# Fitting a helical minibinder to a rice cysteine proteinase inhibitor

A tyrosine on a strand, ringed by aromatic side chains from the starting binder, marks the site on putative cysteine proteinase inhibitor 7 from Oryza sativa subsp. japonica.

Target sequence: ATVGSWEPVDINDPHVQELGRWAVAEEDRGVAAGGLTFERVTDGEKQVVAGVNYRLTLEASSSGAKDGRYEAVVYEQDPRSNARKLVSFEPIH

Starting minibinder, 76 residues: SSLSPEEKAFDKWFEKNEEGIKKFNEAVEEYDKLLKSGKASKQEYIDYLEDQLEKNDFLKYSEENIEELIEEIKAQ

Predicted structure:
């Protein structure tokens, strides 16, 4: 059962990739200079309870150099809507 | 670039309800552990979920998910 538990996402799901792209754009909105370019979501988990929480591992670059790796946490009220909030965005190694 | 009225309304709703959502999700995780260890019954968990749906308006957007969870608990 996936409800209430953290389950792997399907990284080939277009919605998962769109959430990663959106998360980078949302983070970049609040960051001066150096902006991030979304590359891809490489892994993630979701938790379907009071909304959907996603923990996404993604790659993004800032100058065309090597991709940086990040964890984005996104809350989505309903996957069929644009009701989303970027909860956190942190570099990882 | 600018947030739509819908996006602004959601941000306000999320700000108001973020802590309640967090607390509810944490309680669900805890109840799952209690059920698996035999420290809570299926009915105690179901009663909690139904009570939360009744008392917390912010859960209305998750009603279908919570109802699915209740059915999964009953089927165990």
């Amino acid at each position: 059962a996936t409800v209430g538990s953290w389950e792997p996402v399907d990284i080939n799901d277009p919605h998962v990739q769109e959430l990663g792209r959106w998360a980078v754009a949302e983070e970049d909105r609040g960051v001066a200079a150096g902006g991030l370019t979304f590359e891809r979501v490489t892994d993630g988990e979701k938790q379907v309870v009071a909304g959907v929480n996603y923990r996404l591992t993604l790659e993004a670059s800032s100058s065309g150099a090597k991709d940086g790796r990040y964890e984005a946490v996104v809350y989505e009220q309903d996957p069929r809507s644009n009701a989303r909030k970027l909860v956190s965005f942190e570099p990882i190694h | 670039s600018s947030l739509s009225p819908e996006e602004k309304a959601f941000d306000k709703w999320f700000e108001k309800n973020e802590e309640g959502i967090k607390k509810f999700n944490e309680a669900v995780e805890e109840y799952d552990k209690l059920l698996k260890s035999g420290k809570a019954s299926k009915q105690e968990y179901i009663d909690y979920l139904e009570d939360q749906l009744e008392k917390n308006d912010f859960l209305k957007y998750s009603e279908e998910n919570i109802e699915e969870l209740i059915e999964e608990i009953k089927a165990q």

Every structure here, and every gain, loss or lack of change in binding, is a computational estimate rather than a measurement.

At the start, binder F10, W13, F14 and I21 in helix 1 surround that tyrosine, Y75. Binder F24, N25 and V28 meet target V49, while helix 3 reaches target V3, V48, A50 and Q77. Each design makes replacements in the template, the best binder so far.

## Helix 1 and the target's strands

Design 1. What does S1Y/N25F do to the starting template?

Prediction: It is predicted to impair binding. Binder S1 only grazes target R29, but binder N25 rests on target V49 and hydrogen-bonds to the backbone of A50. Phenylalanine is bulkier and cannot make that bond, which may contribute. The new binder cannot be placed reliably, however, and neither replacement is tested alone.

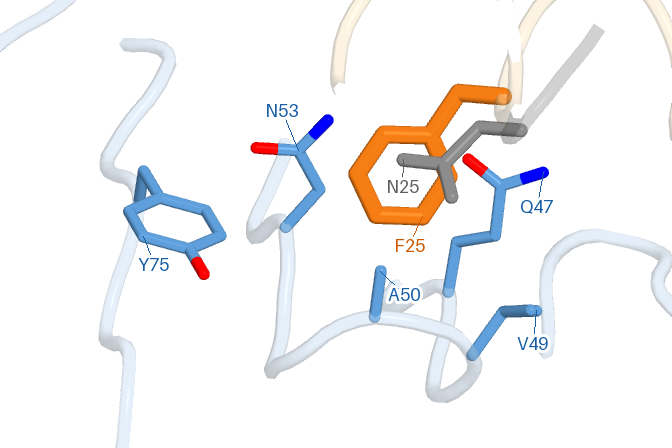
N25F near target Q47, V49, A50, N53 and Y75, with the old side chain gray, the new one orange and target residues blue. Here and below, any dashes link polar atoms that lie close in one sampled model; the text goes by what most predictions agree on, which may be fewer bonds.

Design 2. How does F14L/Y61F compare?

Prediction: Predicted affinity is about the same. In the template, binder F14 lies against target Y75 and K85, and binder Y61 against target Q77. Both replacements retain hydrophobic bulk, but the modelled complex is too uncertain to show whether those contacts survive. The template stays.

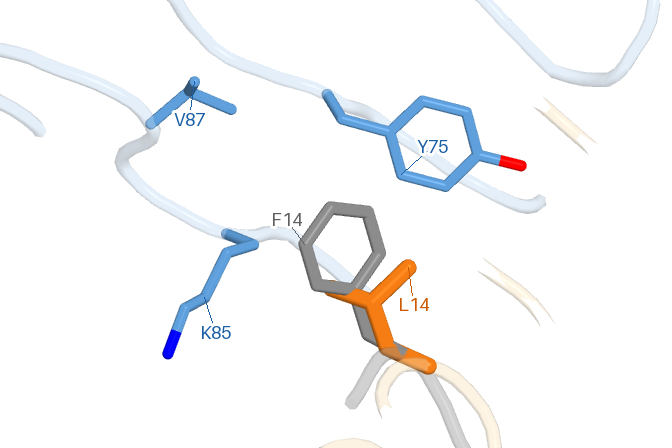
F14L beside target Y75, K85 and V87.

Design 3. What follows from F14L/V28I/K60E?

Prediction: The design comes out level in the prediction and is not kept. The smaller L14 retains target Y75 but loses K85. Binder position 28 trades target G4 and V49 for V3, and position 60 has no lasting contact either way. Elsewhere, binder E7 gains a salt bridge to target R29 but approaches the like-charged E26, and binder I21 leaves target Y75. Gains and losses may cancel.

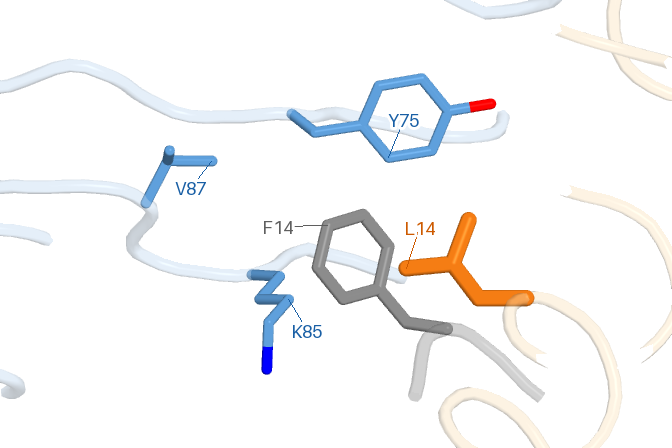
F14L with target Y75, K85 and V87 around it.

Design 4. How does F10Y/W13T fare?

Prediction: It is predicted to bind worse, so the template stands. Binder F10 nestles among target Y75, Q77, A83, R84 and K85, while binder W13 covers target Y75 and Q77. A hydroxyl may fit poorly at position 10, and threonine offers far less surface than tryptophan. Either could matter, but no dependable structure of the new complex emerges.

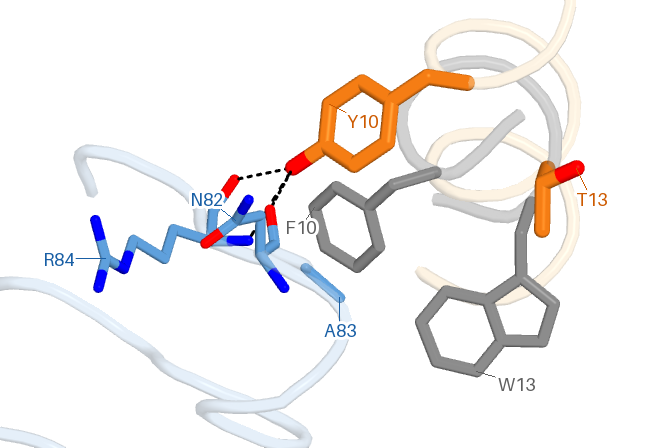
F10Y/W13T near target N82, A83 and R84, with the old binder laid onto the new pose.

## The target's N-terminal loop and binder helix 3

Design 5. What does the charge reversal D32K do?

Prediction: It is predicted to improve binding. Binder D32 has no persistent partner on the target, whereas K32 hydrogen-bonds to the target's V3 backbone and to S5, and lies along G4. Lysine's reach and donor group probably suit this loop, whose oxygen atoms can accept hydrogen bonds. D32K enters the template.

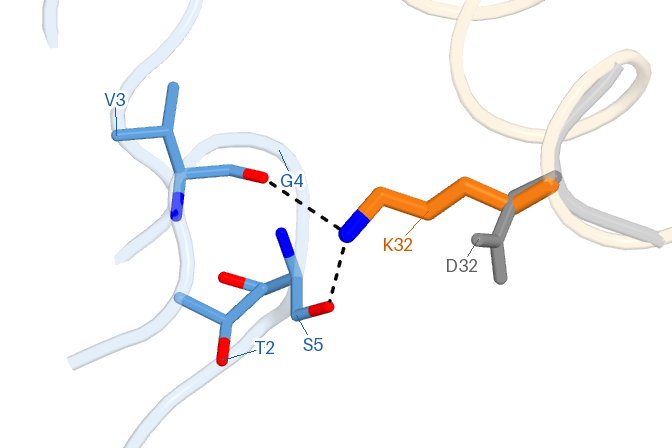
D32K beside target T2, V3, G4 and S5.

Design 6. What about another reversal, E63K?

Prediction: Predicted binding hardly changes, and the replacement is dropped. Neither side chain at position 63 engages the target consistently. Some contacts shift elsewhere, including loss of the bond from binder K32 to target V3, with no clear net effect. Added positive charge alone does not appear to be enough.

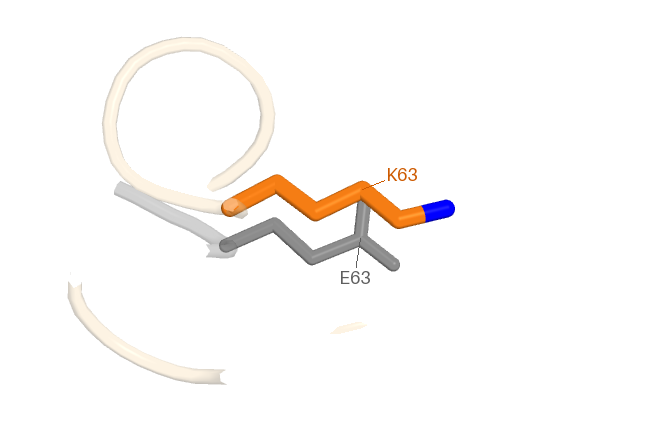
E63K, with no target residue close enough to draw.

Design 7. Where does N65V land?

Prediction: It ties with the template in the prediction and is not retained. Binder N65 touches target V48 and hydrogen-bonds to the V49 backbone. Valine cannot form that bond and only brushes target V3 and V48. New hydrogen bonds, from binder S2 to target R29 and binder E29 to target W6, may compensate.

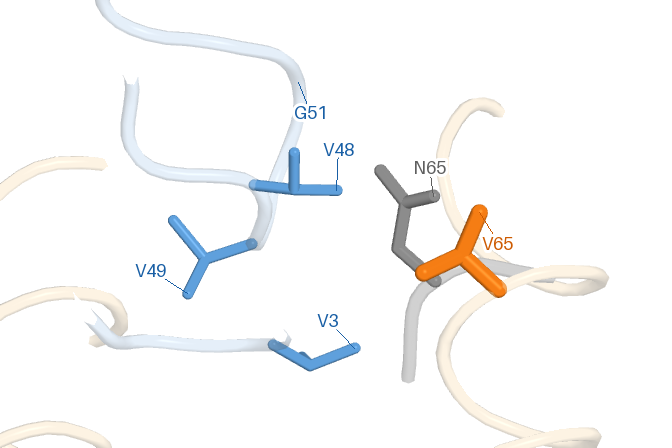
N65V near target V3, V48, V49 and G51.

## The rim and the aromatic patch

Design 8. What is the effect of S2Y/E63K?

Prediction: Computed affinity is essentially unchanged, as is the template. Binder S2 has no stable contact, Y2 merely skims target R29, and position 63 remains unengaged. Binder L59 gains contact with target A50, while binder D11 loses its salt bridge to target K85. The added ring seems to find little to hold.

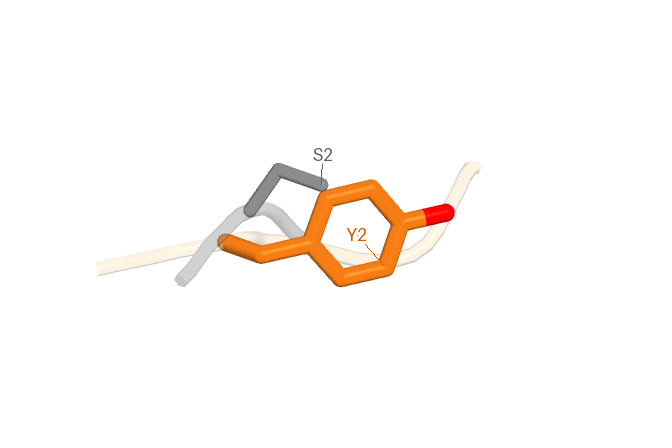
S2Y, with no target residue within drawing range.

Design 9. How does F14L/Y61F behave now that the template carries K32?

Prediction: It comes out behind in the prediction and is discarded. Binder F14 again starts against target Y75 and K85, and binder Y61 against target Q77. The new side chains cannot be placed with confidence, so contacts do not explain the difference from design 2. A neutral result on one template need not transfer to another.

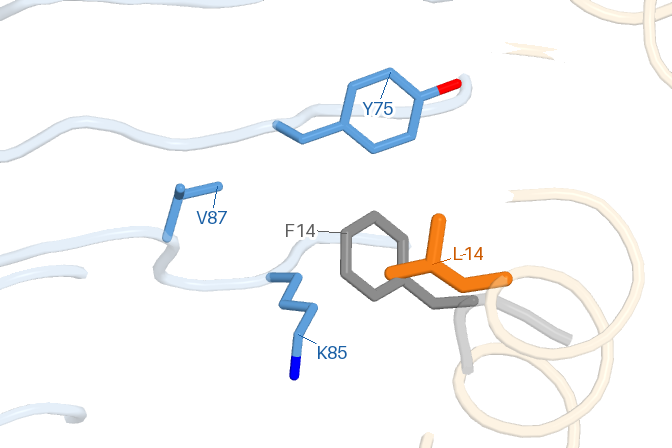
F14L next to target Y75, K85 and V87.

## Behind the interface and along its edge

Design 10. Does A40V, in a binder loop, alter the picture?

Prediction: It is predicted to bind about as well as the template, which stays. Neither alanine nor valine here holds a contact with the target. Elsewhere, binder E29 gains a hydrogen bond to target W6 and binder D11 loses its salt bridge to target K85, among shifts that bring no evident advantage.

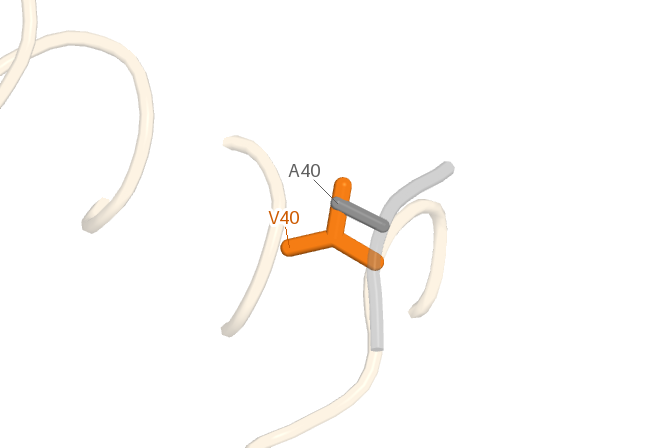
A40V, with no target residue near enough to show.

Design 11. What happens with A40V/Y45V?

Prediction: Predicted affinity is higher, and both replacements are carried forward. Neither position engages the target before or after, and the added contact is between binder E72 and target A1. Since A40V alone is neutral on the same template, Y45V appears responsible, by itself or together with V40. It may change how helix 2 supports the binding helices, but the contacts leave the cause open.

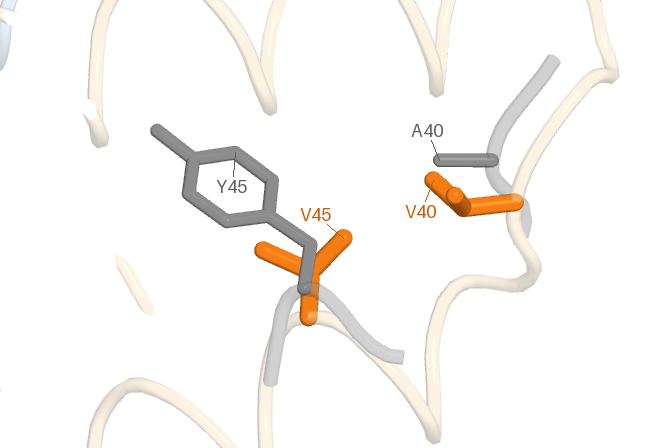
A40V/Y45V, with no target residue close enough to draw.

Design 12. How does N65T/E72V affect the complex?

Prediction: It is predicted to bind far worse and is set aside. In the template, binder N65 meets target V48 and the V49 backbone, and binder E72 lies against target A1 and V3. The new binding arrangement is unresolved. Threonine and valine both branch next to the backbone, which helices tend to disfavor, so together they might disturb helix 3. The neutral N65V warns against blaming branching at position 65 alone.

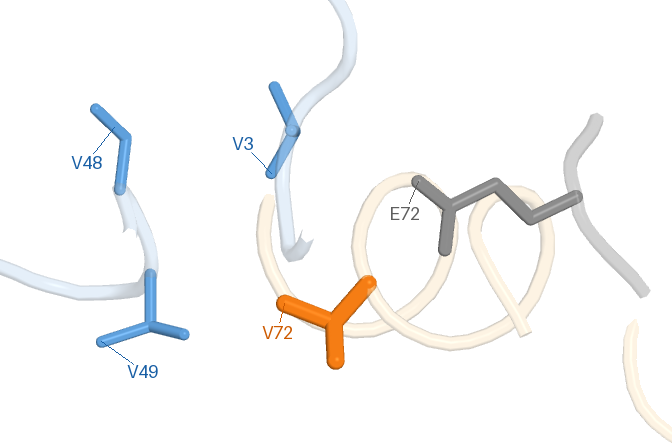
E72V near target V3, V48 and V49, with the old binder laid onto the new pose.

Design 13. What comes of N56Q/E71A?

Prediction: The pair comes out ahead in the prediction and joins the template. Neither position has a sustained target contact in either form. Contacts appear elsewhere, between binder W13 and target Y75 and from binder N25 and F58 to target A50. Alanine favors helices, so an indirect effect on binder shape is plausible, though neither replacement can be credited separately.

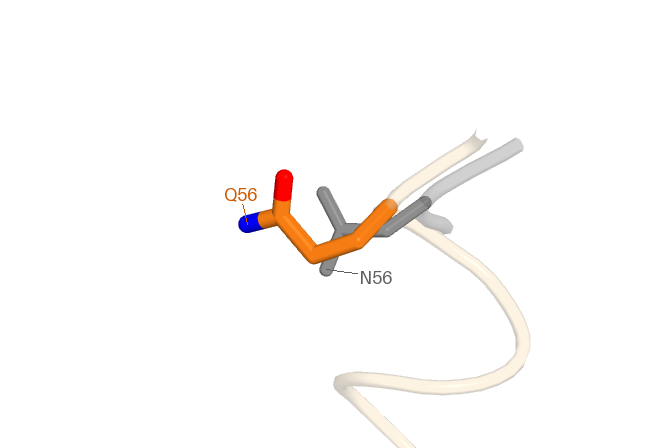
N56Q, with no target residue within drawing range.

## Around target V49 and A50

Design 14. How does S2E/N25T/E72N perform?

Prediction: It is predicted to bind better and becomes the template. Binder position 2 gives up a faint contact with target R29, and position 72 gives up faint ones with target A1, T2 and V3. Binder N25 sits against target V49 and A50 and bonds to the A50 backbone, whereas T25 only grazes target Q47, V49 and N53. These thinner contacts do not explain the gain, but they suggest that the backbone bond is dispensable here.

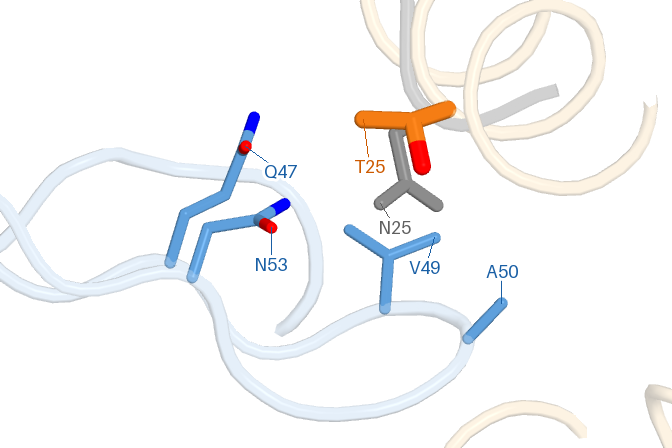
N25T beside target Q47, V49, A50 and N53.

Design 15. What does V28Y do?

Prediction: Predicted affinity is far lower, and the template keeps its valine. Binder V28 fits against target V49, while Y28 lies on target G4 instead. Farther along the helix, binder W13 loses target Y75 and Q77, and binder I21 moves from target Y75 to A50. The ring is probably too large and displaces helix 1, whereas the more modest isoleucine is tolerated within design 3.

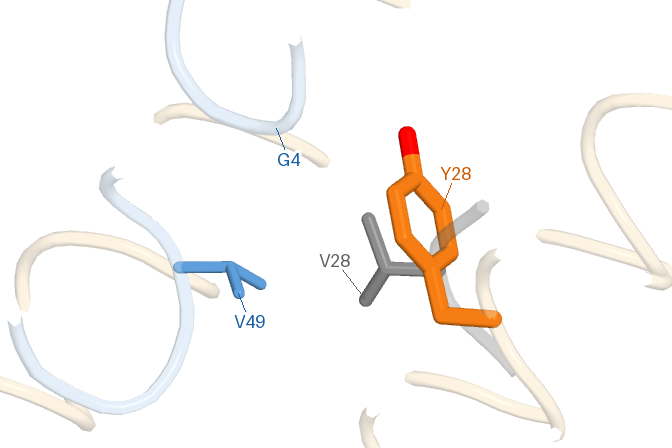
V28Y near target G4 and V49.

Design 16. And what of F24Y/V28W?

Prediction: It falls far behind in the prediction and is not adopted. In the template, binder F24 covers target V49 and A50, and binder V28 also meets target V49. No trustworthy placement emerges for the new binder. Crowding by tryptophan would agree with V28Y, although the hydroxyl added at position 24 may also contribute.

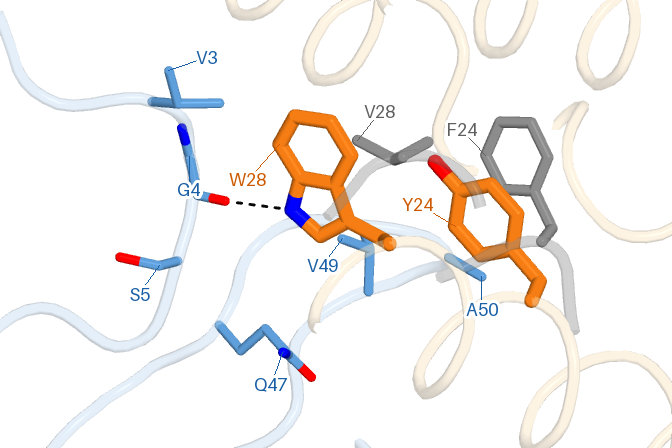
F24Y/V28W among target V3, G4, S5, Q47, V49 and A50.

## The whole interface

The best binder overall is design 14, which carries S2E/N25T/D32K/A40V/Y45V/N56Q/E71A/E72N. It is predicted to bind far better than the start, and its interface is modelled with moderate confidence.

Final sequence: SELSPEEKAFDKWFEKNEEGIKKFTEAVEEYKKLLKSGKVSKQEVIDYLEDQLEKQDFLKYSEENIEELIANIKAQ

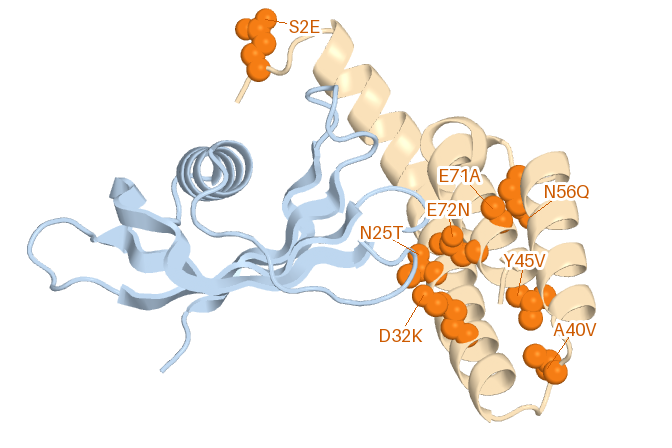
The final complex, with the target pale blue, the binder pale orange and side chains that differ from the start as orange spheres.

The predictions favor a binder that surrounds target Y75 with large hydrophobic side chains, here F10, W13, F14 and I21. Target V49 and A50 take another nonpolar patch, formed by binder F24, a compact V28, F58, L59 and I66. At binder position 32, a long hydrogen-bond donor such as lysine is favored for reaching target V3 to S5, with binder E68 and L69 also flanking that loop.

Polar contacts border these patches. Binder D11 and E64 form salt bridges with target K85 and R80, respectively, while binder E29 and S62 hydrogen-bond to target Q47 and the G51 backbone. Positions outside the interface, such as binder 45, can also affect predicted affinity.

The predictions argue most clearly against a bulky aromatic at binder position 28. They also disfavor S1Y/N25F, F10Y/W13T, N65T/E72V and, on the K32 template, F14L/Y61F, though each of these cautions applies to the pair as a whole.